Student: A glutamate on one helix marks our site on the bacterial enzyme muconolactone Delta-isomerase. The target sequence is: MSALHEFLVNIEIHWPRDLGDETIRRLSVDERAMAAELGAAGRLVRMWRVPGRRENWGLWRARDATELHETLSTLPVWPYMRVTVHPLAEHPVDPERQSERAGNRESRA

The starting binder, a nanobody numbered sequentially along its chain, is: QVQLVESGGGLVQAEGSLRLSCLVSGDFSGIDRAGWYRQAPGKQREFVARISWNGSALYADSVRGRFTISKDNSKKTLYLQMGSLQPEDTAVYYCRLWRELSYWGQGTQVTVSS

Predicted complex (target, then binder):
Amino acid sequence: MSALHEFLVNIEIHWPRDLGDETIRRLSVDERAMAAELGAAGRLVRMWRVPGRRENWGLWRARDATELHETLSTLPVWPYMRVTVHPLAEHPVDPERQSERAGNRESRA
Amino acid sequence: QVQLVESGGGLVQAEGSLRLSCLVSGDFSGIDRAGWYRQAPGKQREFVARISWNGSALYADSVRGRFTISKDNSKKTLYLQMGSLQPEDTAVYYCRLWRELSYWGQGTQVTVSS
């Protein structure tokens, strides 16, 4: 139906010093809930924490850059995010695509 | 202060349809998003669908194509049109509204018989 495209997204969180701990806690709870919604909807595929930083990388899916932007702007922590977006295109020699066509076998541990 | 009242649940045969309604009383302005969750016996509450302030909708993979979320701002009502219902959709369905705080309704039971 609608094609989804993939985007590799880096998010840094920058809390203002005057933002209270209770507000940060509430935003964090809301953020986790929203991430779960996006995961259940197939839009947030994976996330990784950058050790030692308030920063993550995520693999996101959206119909286009406009939809991706709208989705990111709905995140509870949006006002405190610094975001970098890397649109990704299919690569003809992507091992995952070749593995899917050849059938797959879990040969790695 | 906001109150959410769900209605429209009930017993329906497999492949049937139901429309759930959620009436919002109180301040409807400034709503970030509104949506539906469900909880089947013995399971965790799970996301079903939501609609954002700009009208765009998001659906869990398990219901995409079968359910449609919508809202009517003049009636302050959120809807979930459920089609092609299966026994696995049996659950208590909760309306949720999100602003600075999140608000939950008391739930409406949907039972889908085989």

How are candidates judged?

Tutor: Structures and outcomes alike are computed, with no affinity measured. Each candidate carries replacements in the binder and is compared with the parent sequence, the best so far.

Student: Would Trp53 to Asn in CDR2, with Leu101 to Asp in CDR3, make the binder better?

Tutor: Probably, yes, and both carry forward. The start has no reliable modelled placement on the target. Neither new residue makes a lasting contact, so contacts don't explain the gain.

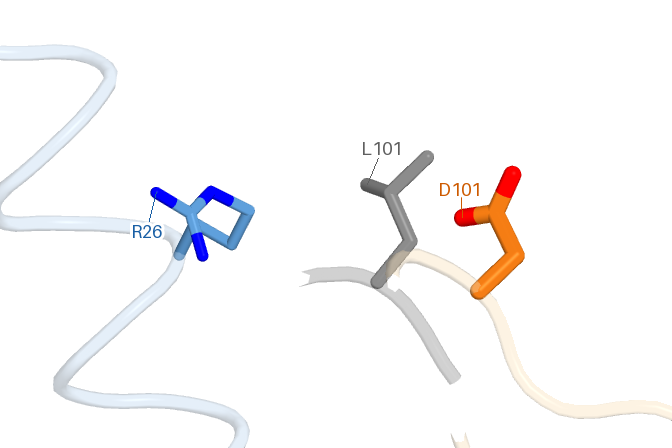
Leu101 to Asp near target Arg26, with the old side chain gray, the new one orange and the target blue. Only one of the repeated predictions is pictured each time, with dashes for its possible hydrogen bonds; the text goes by what most predictions agree on, which may be fewer bonds.

Student: Do Ala34 to Ile, Ser56 to Arg and Trp98 to Phe render it less effective at binding?

Tutor: No, it is predicted to be more effective, so all are kept. Arg56 in CDR2 forms a salt bridge with target Glu70, where serine had no stable contact. Position 98 in CDR3 shifts its packing from target Glu37 to Ala33, while position 34 in CDR1 stays uninvolved. The new charge pair may help, but it isn't tested alone.

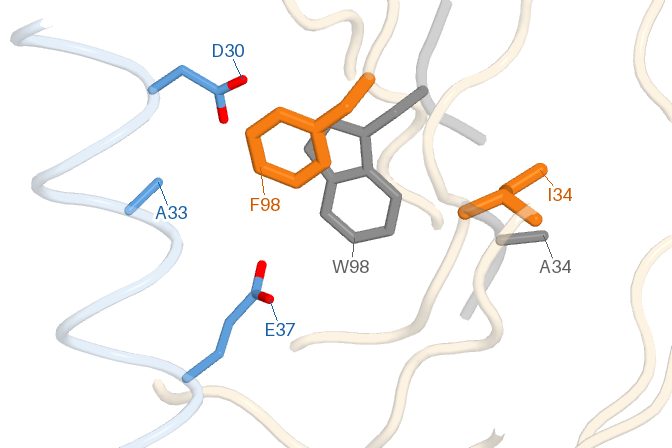
Trp98 to Phe and Ala34 to Ile, with target Asp30, Ala33 and Glu37.

Student: Are Arg50 to Asn, Arg56 to Tyr and Glu100 to Asp favourable together?

Tutor: No, they are predicted to be very unfavourable, leaving no dependable pose. In the parent sequence, CDR2's Arg50 and Arg56 pair with target Glu37 and Glu70, while Glu100 only grazes target Arg26. Neutral side chains cannot make those salt bridges, which plausibly explains the drop.

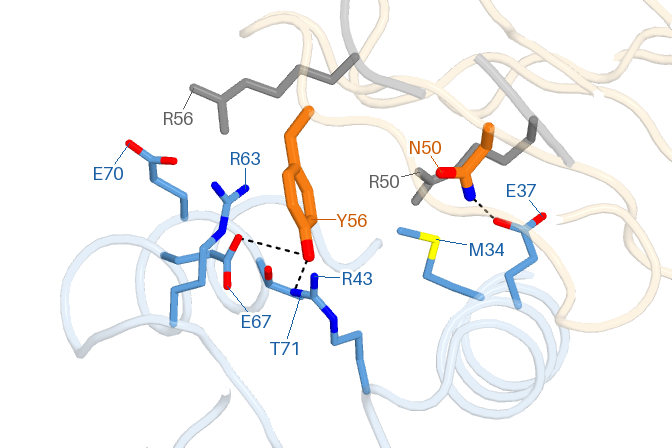
Arg56 to Tyr and Arg50 to Asn, with target residues including Glu37 and Glu70.

Student: Imagine a version differing only by Phe28 to Thr, Ser52 to Asp and Ala57 to Leu. How would its affinity compare?

Tutor: Its predicted affinity is higher, and it becomes the parent sequence. Asp52 in CDR2 brushes target Thr74, where serine had no steady partner. Positions 28 and 57 make no consistent contact before or after, so the cause is unclear.

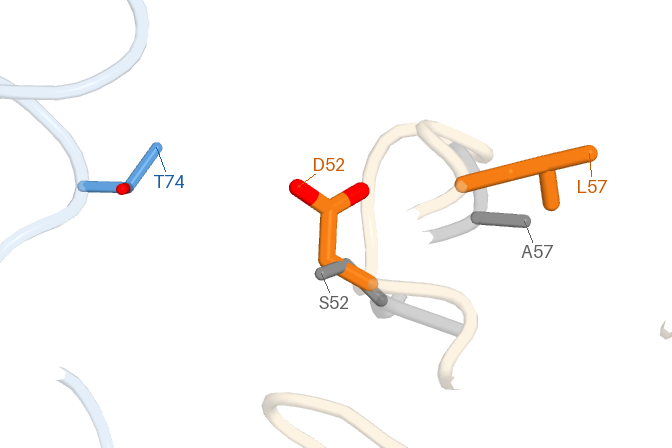
Ser52 to Asp and Ala57 to Leu, with target Thr74.

Student: Arg33 to Leu, Arg96 to Tyr and Phe98 to Tyr: keep or toss?

Tutor: Toss; predicted binding worsens sharply and the pose becomes uncertain. Arg33 in CDR1 bridges target Asp30 and Glu37 and packs against Met34. Leucine can offer packing but no charge, making it a likely culprit. Still, Arg96's light touch on target Ala33 and Phe98's packing against Asp30 and Ala33 are also at stake.

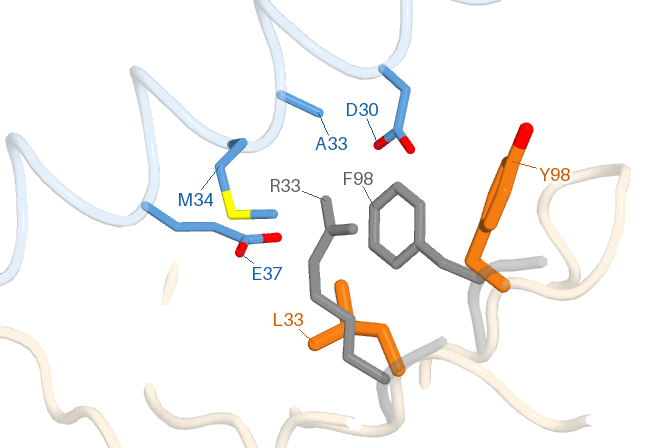
Arg33 to Leu and Phe98 to Tyr, laid onto the parent's pose, with target Asp30, Ala33, Met34 and Glu37.

Student: Would Asp32 to Thr with Asp101 to Tyr bind weaker or stronger?

Tutor: Stronger, the predictions say, and both stay. Asp32 in CDR1 sat near target Asp30, so neutral threonine presumably relieves repulsion. Tyr101 lies against target Arg26, where aspartate had no regular contact, and aromatic rings suit arginine's flat, charged end. The binder's Glu100 also gains packing on Arg26, and its Tyr37 on target Glu37. Either replacement could be responsible.

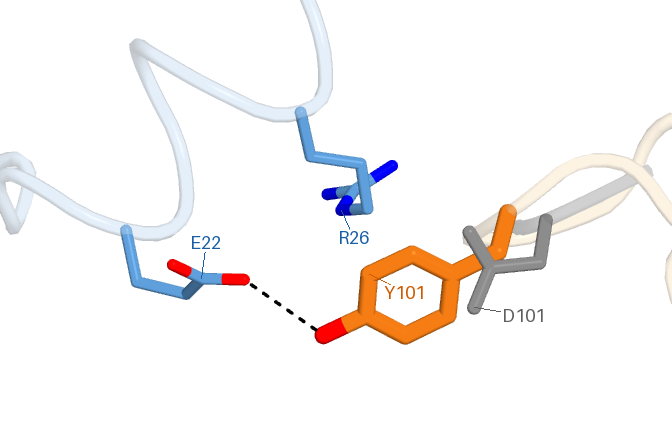
Asp101 to Tyr, with target Glu22 and Arg26.

Student: Would Asp52 to Glu and Leu58 to Phe improve the binder?

Tutor: Probably not; it looks far worse, with no trustworthy placement. Leu58 in CDR2 nestles against target Glu37, Leu38 and Ala41, while Asp52 just reaches Thr74. Both replacements are larger, so crowding is a reasonable guess.

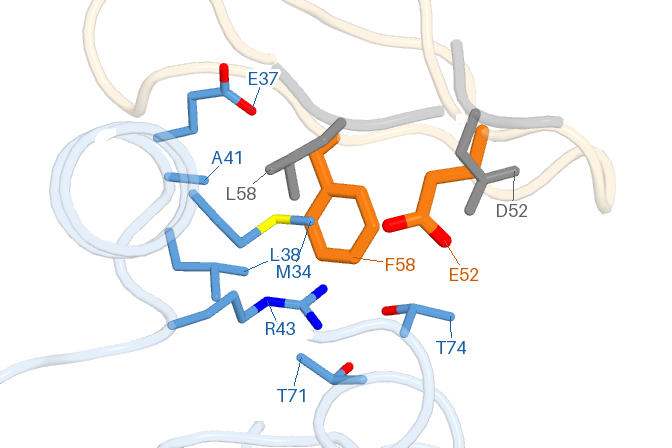
Leu58 to Phe and Asp52 to Glu, with target residues including Glu37, Leu38, Ala41 and Thr74.

Student: Do Arg56 to Glu and Arg96 to Gln make binding less effective?

Tutor: Yes, much less effective in the model. Arg56 by now only skims target Glu70 and Thr74, Arg96 in CDR3 skims Ala33, and neither replacement holds a contact. Such small losses hardly explain the drop, though losing positive charge beside an acidic surface might contribute.

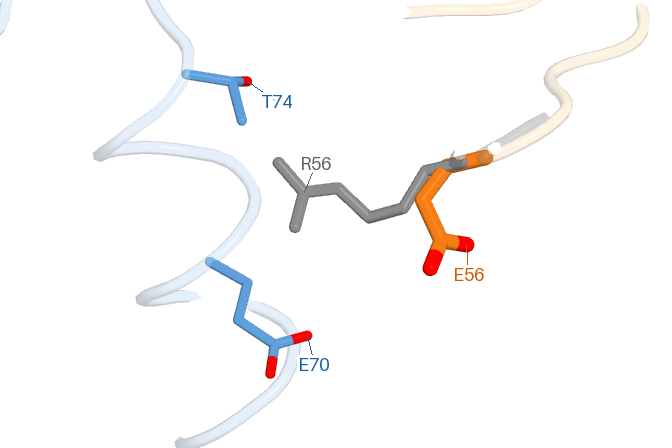
Arg56 to Glu, with target Glu70 and Thr74.

Student: Is Arg33 to Tyr with Tyr101 to Trp a favourable change?

Tutor: No, it is computed to be strongly unfavourable, and no convincing pose remains. Position 101, which packed against target Arg26, stays aromatic. Tyrosine at 33 cannot reproduce the salt bridges to target Asp30 and Glu37, so that seems the likelier cause.

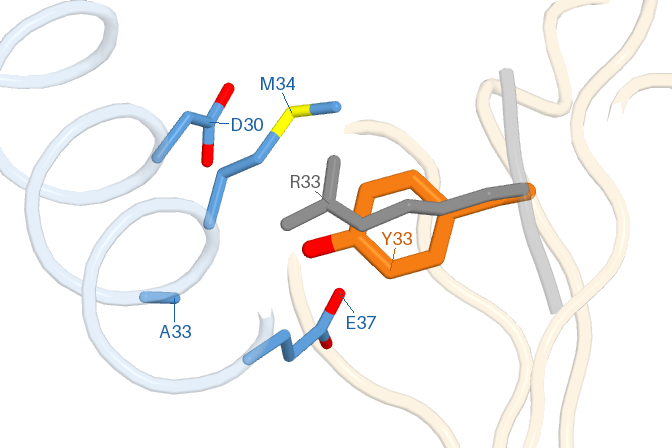
Arg33 to Tyr, with target Asp30, Ala33, Met34 and Glu37.

Student: Picture Arg56 to Gln, Arg96 to Trp and Tyr101 to Glu. How would affinity compare?

Tutor: Predicted affinity is far lower. Gln56 keeps the faint contacts with target Glu70 and Thr74, and Glu101 loses hold of Arg26, although binder Glu100 gains a salt bridge there. Trp96 presses on target Glu37, while binder Tyr37 loses its hydrogen bond and packing with that glutamate. The bulky ring may disturb the arrangement around it.

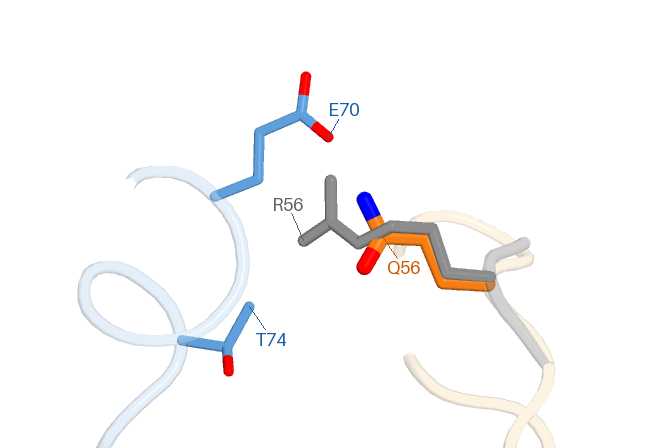
Arg56 to Gln, with target Glu70 and Thr74.

Student: Tyr59 to Lys and Tyr101 to Trp: keep or toss?

Tutor: Either; predicted binding is about unchanged, so the parent sequence stays. Position 59 in CDR2 grazes target Ala41 both ways. Trp101 retains packing on target Arg26 and adds Val29, while binder Tyr37 loses some on Glu37. Tryptophan seems tolerated, which strengthens the suspicion about Arg33 to Tyr.

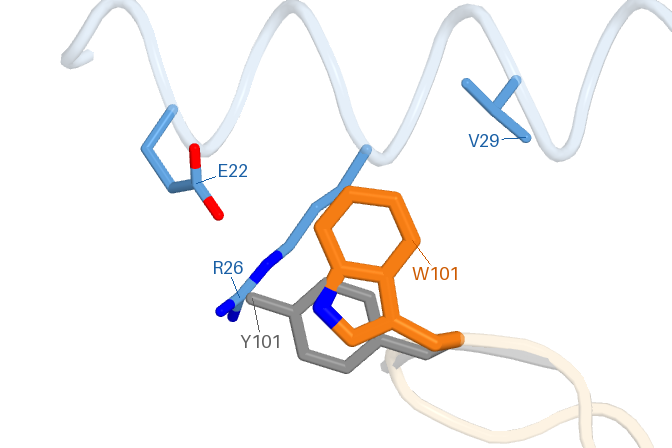
Tyr101 to Trp, with target Glu22, Arg26 and Val29.

Student: Would Arg33 to Tyr, Arg56 to Lys and Arg99 to Lys bind weaker or stronger?

Tutor: Much weaker, most likely, as the model finds no settled pose. The lysines preserve charge where the arginines only brushed the target, at Glu70 and Thr74 for position 56 and Asp30 for 99. Losing Arg33's salt bridges is again the leading explanation.

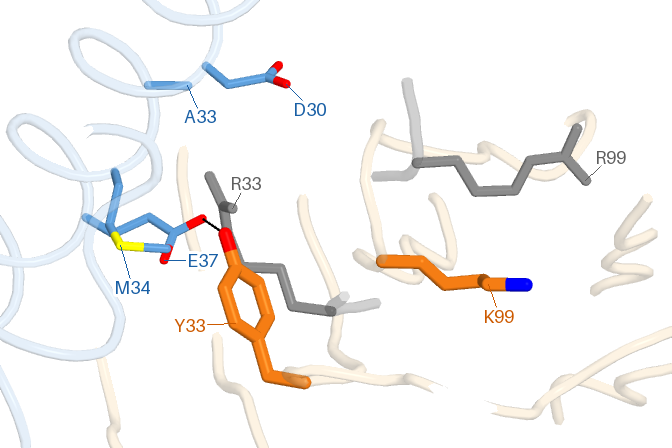
Arg33 to Tyr and Arg99 to Lys, with target Asp30, Ala33, Met34 and Glu37.

Student: Would Asn54 to Lys, Arg99 to Lys and Tyr101 to Asp make it better?

Tutor: Probably not; it looks unchanged, and none is adopted. Position 54 in CDR2 remains uninvolved, and Lys99 gives up a marginal contact with target Asp30. Asp101 scarcely reaches target Arg26, and binder Glu100 and Tyr37 lose packing. The ring at 101 therefore seems dispensable, at least in this combination.

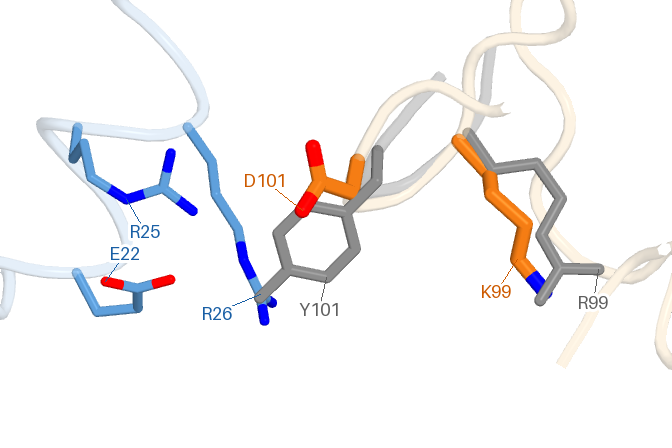
Tyr101 to Asp and Arg99 to Lys, with target Glu22, Arg25 and Arg26.

Student: Do Arg50 to Met, Arg96 to Glu and Tyr101 to Trp render it less effective?

Tutor: Yes, far less effective by prediction. Met50 trades the salt bridge with target Glu37 for packing against Met34, and Glu96 puts a negative charge beside that same glutamate. Trp101 still rests on target Arg26, but binder Phe98 and Glu100 lose packing on Ala33 and Arg26, respectively. Swapping attraction for repulsion at Glu37 probably does the damage.

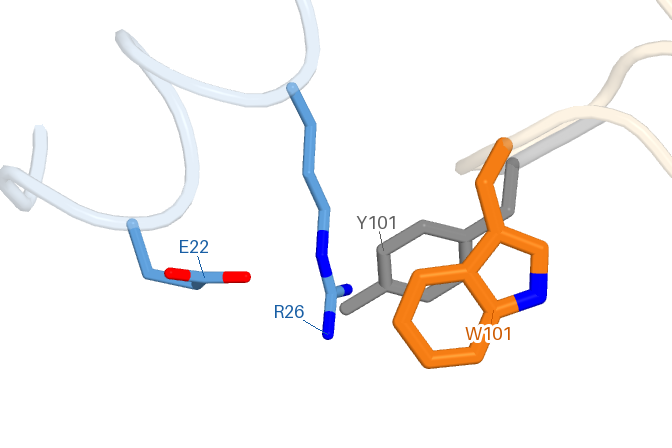
Tyr101 to Trp, with target Glu22 and Arg26.

Student: Are Leu58 to Ile, Arg96 to Lys and Phe98 to Trp favourable?

Tutor: No, markedly unfavourable in the predictions. Ile58 loses target Glu37 and only grazes Leu38 and Ala41, while Lys96 brushes Glu37 instead of Ala33. Trp98 hydrogen-bonds to target Asp30 and packs against Glu37, leaving Ala33. Even a new salt bridge from binder Arg56 to target Glu67 doesn't compensate. Charges are unchanged, so shape probably matters too.

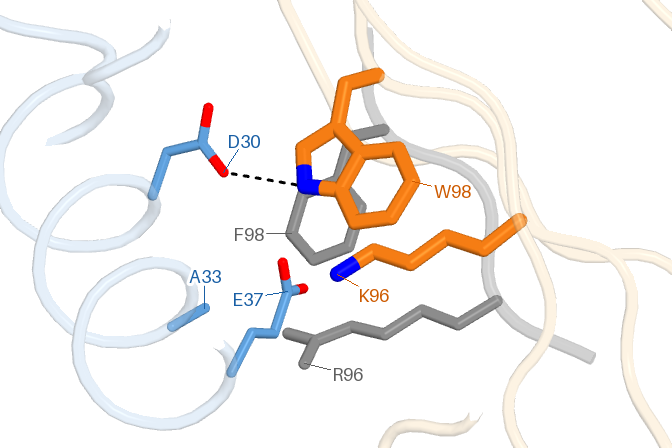
Phe98 to Trp and Arg96 to Lys, with target Asp30, Ala33 and Glu37.

Student: Suppose we take Arg33 to Leu, Asp52 to Thr and Arg56 to Asn. How would affinity compare?

Tutor: It is expected to be far lower, with no credible pose. Asp52 and Arg56 had only light contacts, around target Thr74 and Glu70. Removing Arg33's bridges to target Asp30 and Glu37 is the probable cause, though it is never isolated.

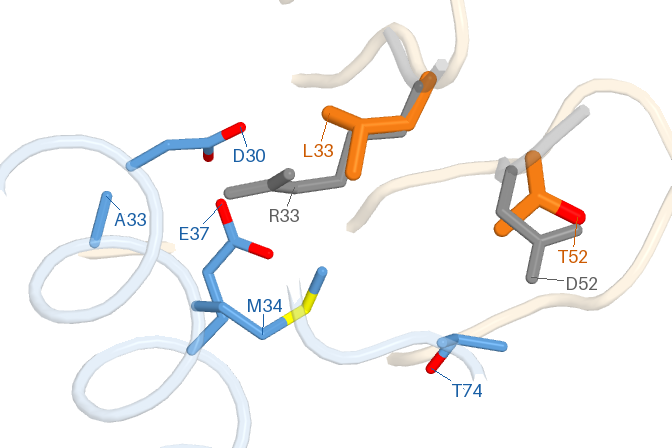
Arg33 to Leu and Asp52 to Thr, laid onto the parent's pose, with target residues including Asp30, Glu37 and Thr74.

Student: Which design is best overall?

Tutor: The parent sequence that gained Thr32 and Tyr101. It also carries Thr28, Ile34, Asp52, Asn53, Arg56, Leu57 and Phe98, and is predicted to bind far better than the start, with a confidently modelled interface. Its sequence is: QVQLVESGGGLVQAEGSLRLSCLVSGDTSGITRIGWYRQAPGKQREFVARIDNNGRLLYADSVRGRFTISKDNSKKTLYLQMGSLQPEDTAVYYCRLFREYSYWGQGTQVTVSS

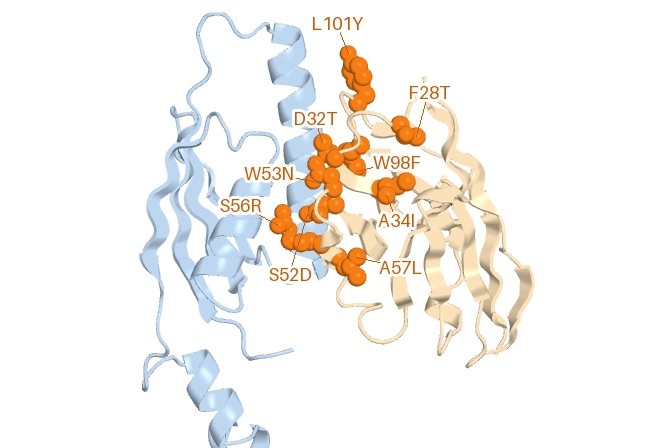
The whole final complex, target pale blue and binder pale orange, with side chains that differ from the start as orange spheres.

Student: What does this target want from a binder?

Tutor: The predictions favor arginines at binder positions 33 and 50, both pairing with target Glu37, with Arg33 also reaching Asp30. They favor leucine at 58 against target Leu38 and Ala41, and phenylalanine at 98 over Asp30 and Ala33.

The binder's framework contributes too, though it is never varied. Tyr37 and Phe47 meet target Glu37, while Ala60, Asp61 and Arg64 hold the helix end around Ala40 and Ala41. Binder Glu100 and Tyr101 cover target Arg26, with some latitude at 101.

The predictions also favor keeping Arg56 and Arg96 despite their light contacts, since every candidate replacing either fares far worse. They argue against acidic side chains beside target Asp30 or Glu37, and against reshaping Leu58 or enlarging Phe98. Because replacements always come in groups, each preference remains an inference.